Student: The target is small ribosomal subunit protein bS6 from Omnitrophica bacterium: MKKYEGMFIIKADLAKEGLEKTATQVQDIIKKQDGSLDNIKEWGKQKLAYPIKKHKEGVYYLIDFHIDTTAIAKIRRSFSLNESILRVLITEQA
The starting binder is this nanobody: QVKLQQSGGGLVQPGGSLRLSCAASESILAEDILGWYRQAPGNQRELVATIFGGGSTKYADSVKGRFTISRDNAKNTVYLQMNNLEPGDTAVYYCNLYLISSDDHLSRYWGQGTQVTVSS

Here is the predicted structure of the unmutated complex.
Amino acid sequence: MKKYEGMFIIKADLAKEGLEKTATQVQDIIKKQDGSLDNIKEWGKQKLAYPIKKHKEGVYYLIDFHIDTTAIAKIRRSFSLNESILRVLITEQA
Amino acid sequence: QVKLQQSGGGLVQPGGSLRLSCAASESILAEDILGWYRQAPGNQRELVATIFGGGSTKYADSVKGRFTISRDNAKNTVYLQMNNLEPGDTAVYYCNLYLISSDDHLSRYWGQGTQVTVSS
Repeated sequence: MKKYEGMFIIKADLAKEGLEKTATQVQDIIKKQDGSLDNIKEWGKQKLAYPIKKHKEGVYYLIDFHIDTTAIAKIRRSFSLNESILRVLITEQA
Repeated sequence: QVKLQQSGGGLVQPGGSLRLSCAASESILAEDILGWYRQAPGNQRELVATIFGGGSTKYADSVKGRFTISRDNAKNTVYLQMNNLEPGDTAVYYCNLYLISSDDHLSRYWGQGTQVTVSS
């Protein structure tokens, strides 16, 4: 188990329920791989430096979590299948 | 490896102003995210301000209207203008860089910290 930080950029044109559903789906994907959630920060809707999938804005979530390093590739694949997620950036924390 | 070099801290009276600077040793790209955090003795490090690649900014409630974050990508530098300083702003301030590389790799770098002291 190692510590990670994930930055999730979600489509900004979703209704409030869609944003909450997507945030819950992200958390569930981590938990399904026996990950534990340490902290969740909501940075809100922000303009992007360049469009991602033709979206000019995104809703930023930052999640600190612990998970087995071997699970990272699995969760990245699961996140990539979610059409509401524009971008996922993950870094290992010391 | 990016190195973040901070400057601009010090001792100031309540109501005063300071400008913090943080220069990166490598180029900052437009999509990179920069921020300022602070840590007072006995407390956890807390977010003060963030500036996103698109120019959006986010501030802690305790500093809204008093602090302004800005970036100069040509100089690889982020700034924090702090006005109307209060004793509660006393802390070590850290700049932070989220470096976003092509392949969706994220790296996080911290500056060395600079002391800001607001005392009557």

Tutor: The structures and binding effects here are all computed rather than measured, so they may be mistaken.

Student: Numbering straight along each chain, what's the binding outcome of E31F in the nanobody?

Tutor: A large predicted reduction. Glu31, in CDR1, rests against the target's Tyr50, hydrogen-bonds to it and forms a salt bridge with the target's Arg87. Phenylalanine can make neither polar interaction and only grazes Ala49. The binder shifts, picking up contacts elsewhere but losing some of the packing by its Tyr98 and Ile100. The glutamate probably helps set the pose, so it stays.

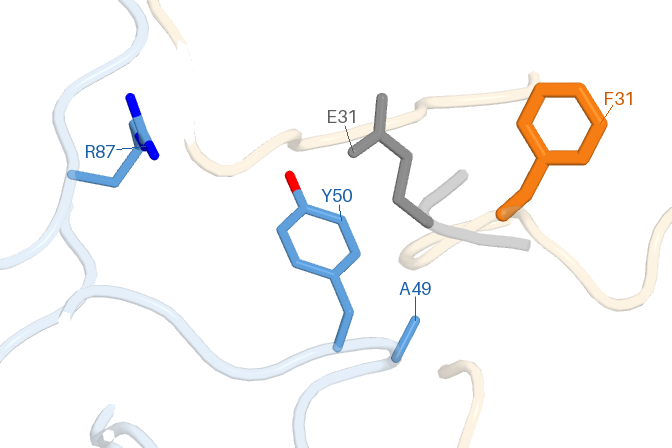
E31F, with the old side chain in gray, the new one in orange and the target's Ala49, Tyr50 and Arg87 in blue. Throughout, dashed lines are the polar contacts of just the one model drawn; a bond that most other predictions lack is treated as absent in the text.

Student: Would you classify binding after R108K as increased, decreased or unchanged?

Tutor: Increased, by the prediction. Arg108 in CDR3 forms a salt bridge with Glu5 on a target strand, and lysine keeps both the positive charge and the bridge. The contacts don't reveal why lysine does better. R108K is carried forward in the best design so far.

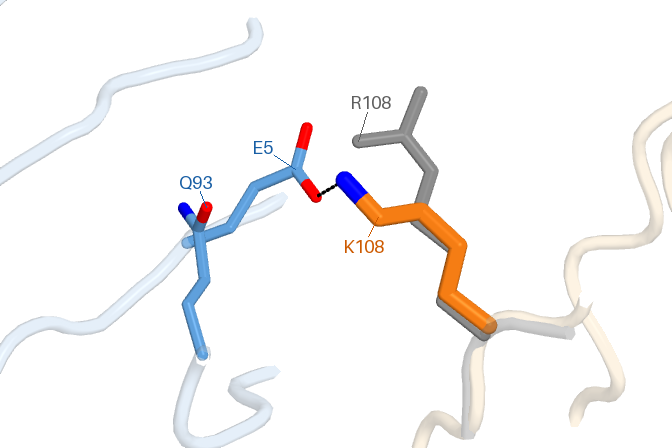
R108K, shown with the target's Glu5 and Gln93.

Student: After A30V, does the binder bind more or less avidly?

Tutor: Apparently neither; predicted binding looks unchanged. Ala30 in CDR1 only brushes Ala49 in a target loop, and the larger valine does the same. The extra hydrophobic bulk seems to find little to rest on, and alanine is kept.

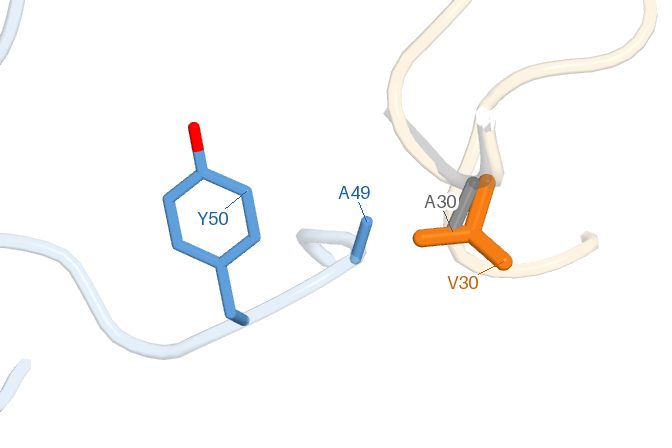
A30V, shown with the target's Ala49 and Tyr50.

Student: If the best design so far acquires F52W, which way does binding move?

Tutor: Downward, the prediction says. Phe52 in CDR2 lies against the target's Trp43, Gln46 and Tyr60, a largely aromatic patch on the strands. Tryptophan reaches the same residues, but the binder's Lys58 loses its contact with Trp43. The bigger ring may crowd its neighbours, so Phe52 stays.

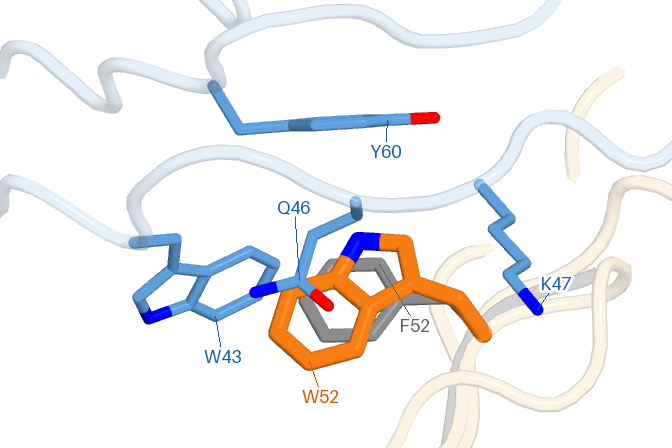
F52W, shown with the target's Trp43, Gln46, Lys47 and Tyr60.

Student: Would you expect G54I to loosen the hold on the target?

Tutor: Yes, it is predicted to loosen. Gly54 in CDR2 skims the target's Lys47, Leu48 and Ala49. Isoleucine packs against Lys47, but the binder's Ser56 loses its packing on Gln46 and its hydrogen bond to the Lys47 backbone. Glycine may let this loop lie closer than a side chain allows, and it is retained.

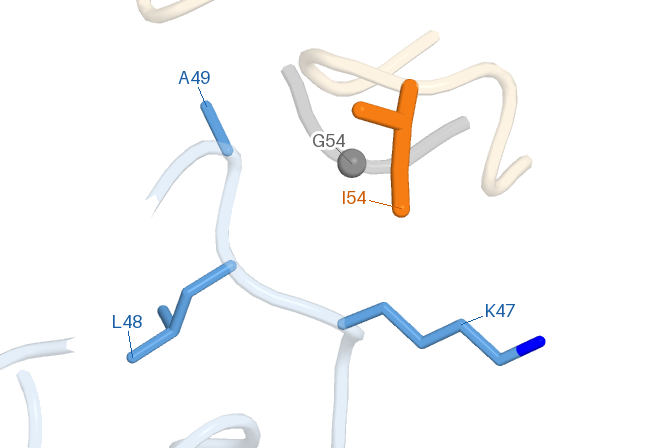
G54I, shown with the target's Lys47, Leu48 and Ala49.

Student: What does T57S do to binding?

Tutor: No meaningful shift is predicted. Threonine and serine at this CDR2 position both make only glancing contact with the target's Gln46, so the missing methyl group seems to matter little. The binder's Ser56 stops packing against Gln46, at no evident cost. The mutation isn't adopted.

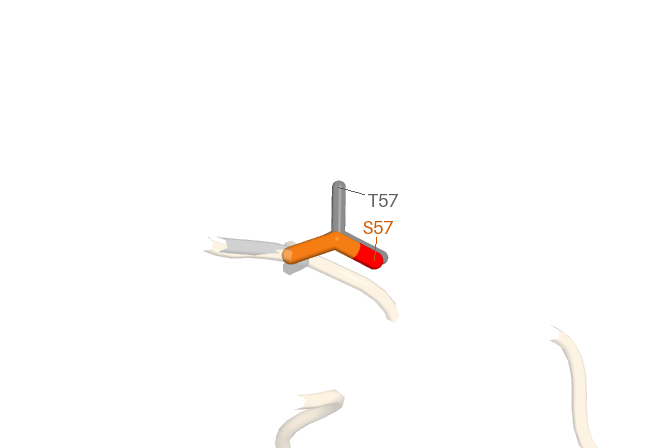
T57S, with no target residue near enough to be drawn.

Student: Is binding increased, decreased or unchanged by I100Q?

Tutor: Decreased, as modelled. Ile100 in CDR3 makes a hydrophobic contact with the target's Leu89. Glutamine still touches Leu89 and adds a hydrogen bond to Arg87. However, the binder's Glu31 loses its salt bridge with that arginine, and Ser56 loses its Gln46 packing and its bond to the Lys47 backbone. The new polar group may compete with Glu31, so one gained bond can be a poor trade. Ile100 stays.

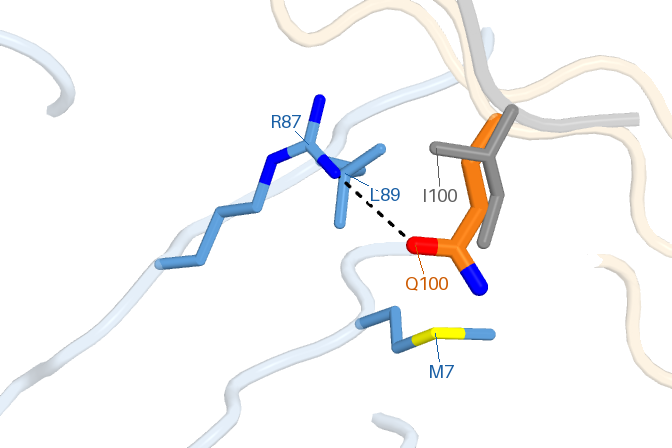
I100Q, shown with the target's Met7, Arg87 and Leu89.

Student: With S56R, is the target bound more or less avidly?

Tutor: Far less avidly, the prediction suggests. Ser56 in CDR2 nestles against the target's Gln46 and hydrogen-bonds to both that residue and the Lys47 backbone. With arginine, no reliable bound arrangement emerges, so there are no new contacts to read. A long, charged side chain plausibly cannot fit where the small hydroxyl does. Serine is kept.

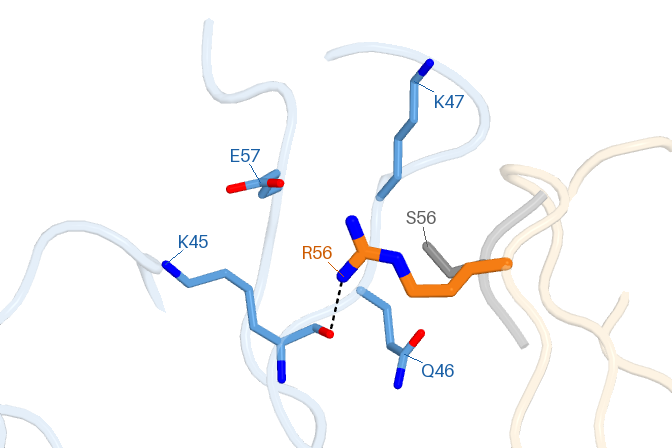
S56R, shown with the target's Lys45, Gln46, Lys47 and Glu57.

Student: Suppose the best design so far takes on G54Q. Where does binding go?

Tutor: Sharply downward, in the prediction. Like isoleucine, glutamine turns glycine's light touch into packing on the target's Lys47, and the binder's Ser56 gives up the same contacts. This time the salt bridge from Glu31 to the target's Arg87 goes too. Since a polar and a hydrophobic side chain both do harm, the likely issue is space or backbone shape. Gly54 remains.

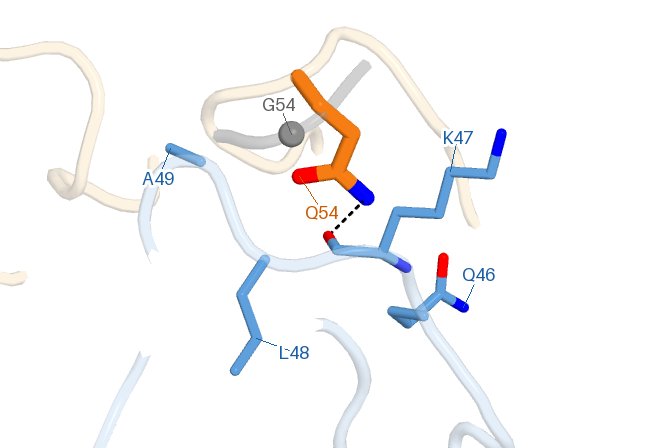
G54Q, shown with the target's Gln46, Lys47, Leu48 and Ala49.

Student: Should F52L loosen the binder's hold?

Tutor: Yes, it is expected to loosen a great deal. Leucine is hydrophobic, but it lacks the flat ring that Phe52 lays against the target's Trp43, Gln46 and Tyr60, and the binder's placement becomes uncertain. Hydrophobicity alone seems insufficient here, and phenylalanine stays.

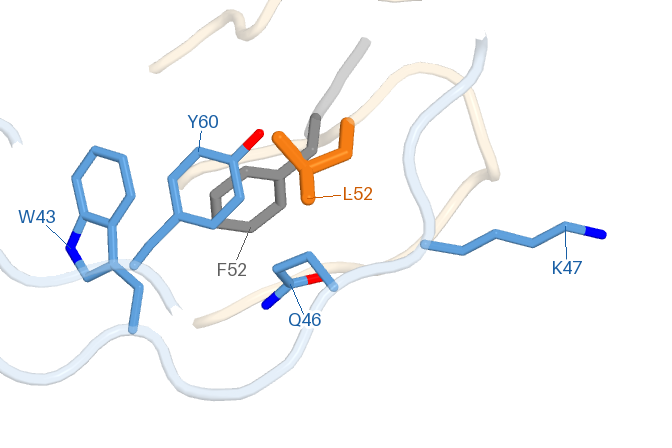
F52L, shown with the target's Trp43, Gln46, Lys47 and Tyr60.

Student: What's the outcome for K58L?

Tutor: A predicted improvement. Lys58 in CDR2 leans on the target's Trp43, and leucine does too. The partner is the same, but a compact, uncharged side chain may cover the indole ring better, without bringing a charge into a hydrophobic contact. K58L joins R108K in the best design so far.

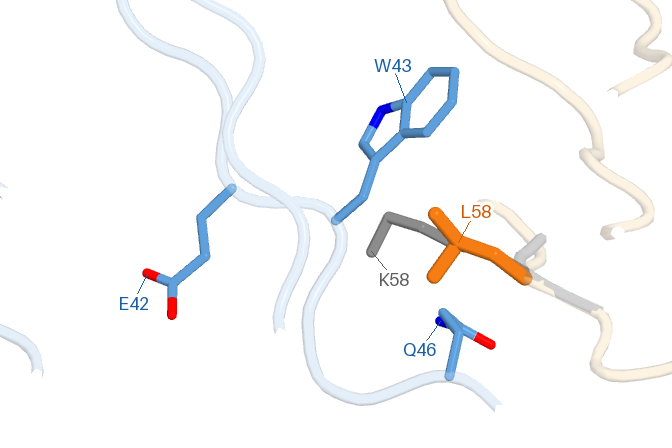
K58L, shown with the target's Glu42, Trp43 and Gln46.

Student: How would you classify binding after S101N: increased, decreased or unchanged?

Tutor: Essentially unchanged, as computed. Ser101 in CDR3 hydrogen-bonds through its backbone to the target's Arg87, whereas asparagine is left in only faint contact with it. That bond appears dispensable, and the mutation is not carried forward.

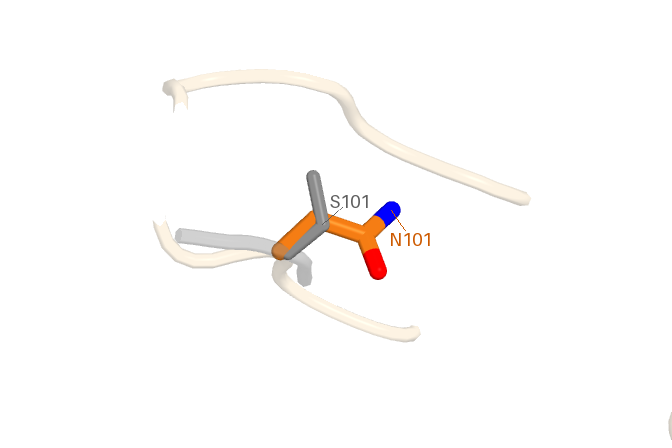
S101N, with no target residue close enough to appear.

Student: Does T50Y make the binder bind more or less avidly?

Tutor: Less avidly, going by the prediction. The binder's Thr50, in CDR2, sits against the target's Trp43. Tyrosine does as well, but gains no further partner. The contacts don't explain the drop, though a large ring might be cramped where the binder's Phe52 and Leu58 already meet that tryptophan. Thr50 stays.

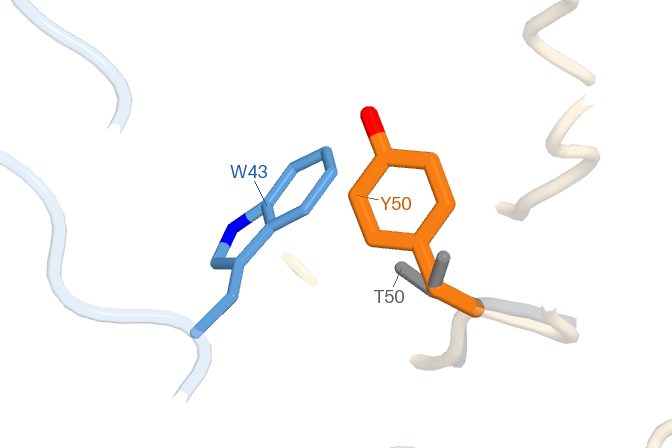
T50Y, shown with the target's Trp43.

Student: If F52N goes into the best design so far, which direction does binding take?

Tutor: Steeply downward, according to the prediction. A small polar amide replaces the ring that covers the target's Trp43, Gln46 and Tyr60, and no dependable pose is found. Asparagine probably offers too little nonpolar surface for that patch, so Phe52 is retained.

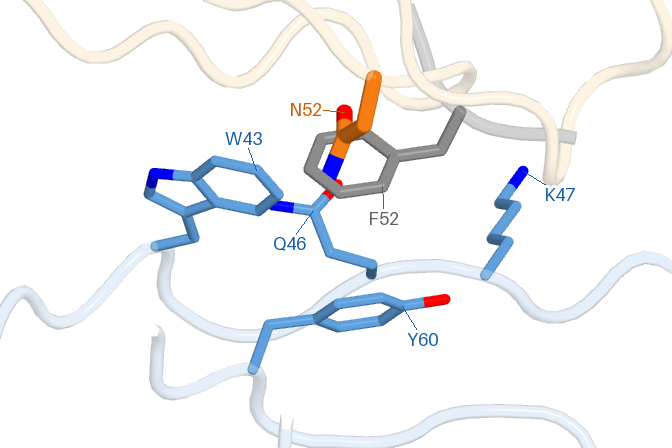
F52N, shown with the target's Trp43, Gln46, Lys47 and Tyr60.

Student: Would Y98H loosen the hold?

Tutor: Yes, the modelled hold is looser. Tyr98 in CDR3 hydrogen-bonds to the target's Glu5 while packing against Glu5, Met7 and Trp43. Histidine keeps the bond and the Met7 contact but loses the other packing. New contacts from the binder's Asp104 to Arg87 and from Lys108 to Gln93 don't make up for it. The smaller ring seems to fill the site less well, and tyrosine stays.

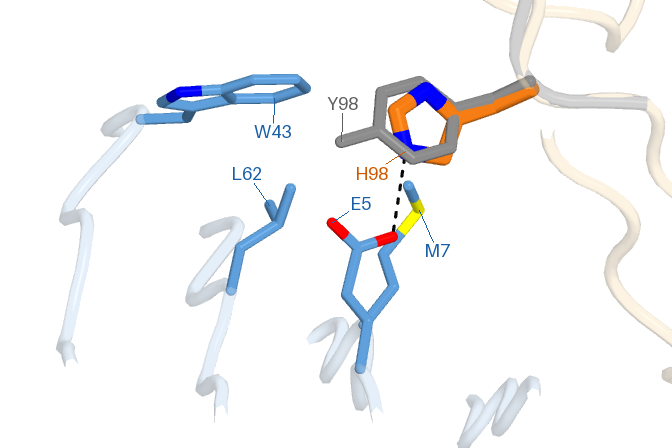
Y98H, shown with the target's Glu5, Met7, Trp43 and Leu62.

Student: What becomes of binding with F52A?

Tutor: A large reduction is predicted. Alanine leaves only a methyl group where the ring meets the target's Trp43, Gln46 and Tyr60, and again the binder has no convincing placement. Of the replacements here, only tryptophan preserves a pose, which suggests that an aromatic ring is needed and that phenylalanine is the better size. It stays.

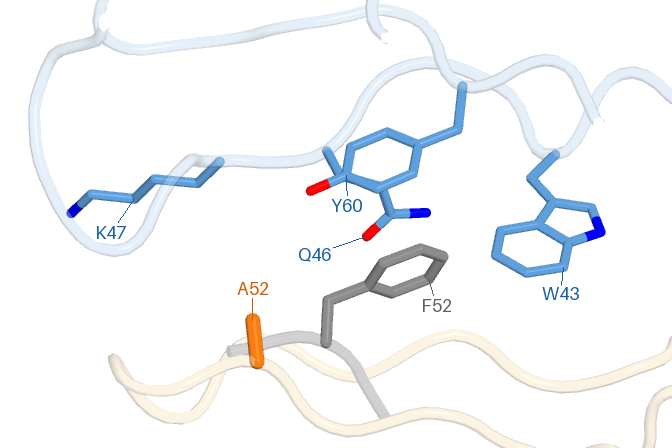
F52A, shown with the target's Trp43, Gln46, Lys47 and Tyr60.

Student: Does Y98I leave binding increased, decreased or unchanged?

Tutor: Greatly decreased, as predicted. Isoleucine keeps the packing on the target's Met7 and Trp43 but loses both the packing and the hydrogen bond with Glu5. A new backbone bond between the binder's Asp104 and the target's Ile90 doesn't rescue it. Histidine keeps the Glu5 bond and suffers less, so that bond probably matters. Tyrosine supplies both the bond and the broad packing, and is kept.

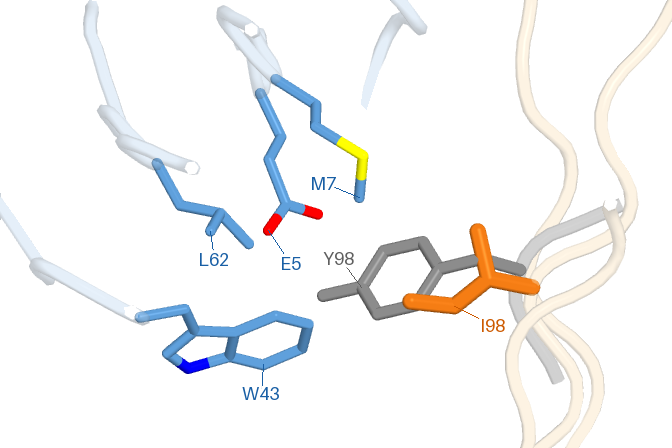
Y98I, shown with the target's Glu5, Met7, Trp43 and Leu62.

Student: After S101R, does the binder bind more or less avidly?

Tutor: More avidly, the prediction indicates. Ser101's backbone bond to the target's Arg87 disappears, and arginine makes no lasting target contact itself. Instead, the backbones of the binder's Ser102 and Asp103 hydrogen-bond to Arg87. Its Asp104 gives up a salt bridge with Arg87 and packing on Leu89, and settles against Arg76 on a target helix. The gain is probably indirect, through a rearranged CDR3. S101R is carried forward.

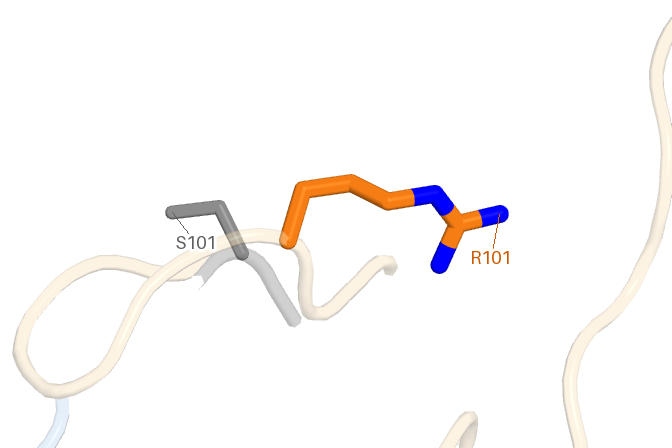
S101R, with no target residue within drawing range.

Student: Which design comes out best overall?

Tutor: The one combining R108K, K58L and S101R, which has a confidently modelled interface and is predicted to bind far better than the start: QVKLQQSGGGLVQPGGSLRLSCAASESILAEDILGWYRQAPGNQRELVATIFGGGSTLYADSVKGRFTISRDNAKNTVYLQMNNLEPGDTAVYYCNLYLIRSDDHLSKYWGQGTQVTVSS

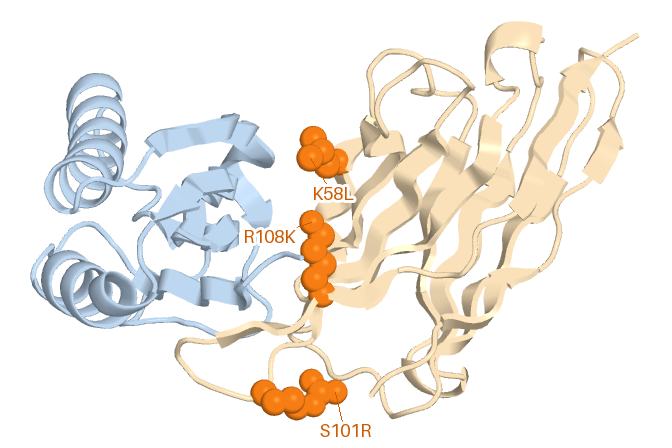
The whole final complex, with the target in pale blue, the binder in pale orange and the side chains that differ from the start as orange spheres.

Student: What does this target want from a binder?

Tutor: The predictions favor well-fitted hydrophobic cover on its strands. Around the target's Trp43, that means phenylalanine at binder position 52, leucine at 58 and a small residue such as threonine at 50. Tyr98 spans the target's Met7, Trp43 and Leu62 while bonding to Glu5, and Ile100 covers Leu89. The binder's Ile33 and Leu106 add packing on Met7, though no mutation tests them.

Polar partners are favored too: Glu31 for the target's Tyr50 and Arg87, Ser56 for Gln46 and the Lys47 backbone, and Lys108 for Glu5. Arginine at binder position 101 seems to help by repositioning CDR3, leaving Asp104 salt-bridged to the target's Arg76 and backbone-bonded to Ile90. Binder positions 30 and 57 tolerate the modest changes tried.

The predictions argue against replacing the rings at 52 and 98, removing the acid at 31, putting a polar residue at 100, or adding bulk at 50, 54 or 56. Above all, they favor mutations that preserve the surrounding contacts over ones that add a contact at their expense.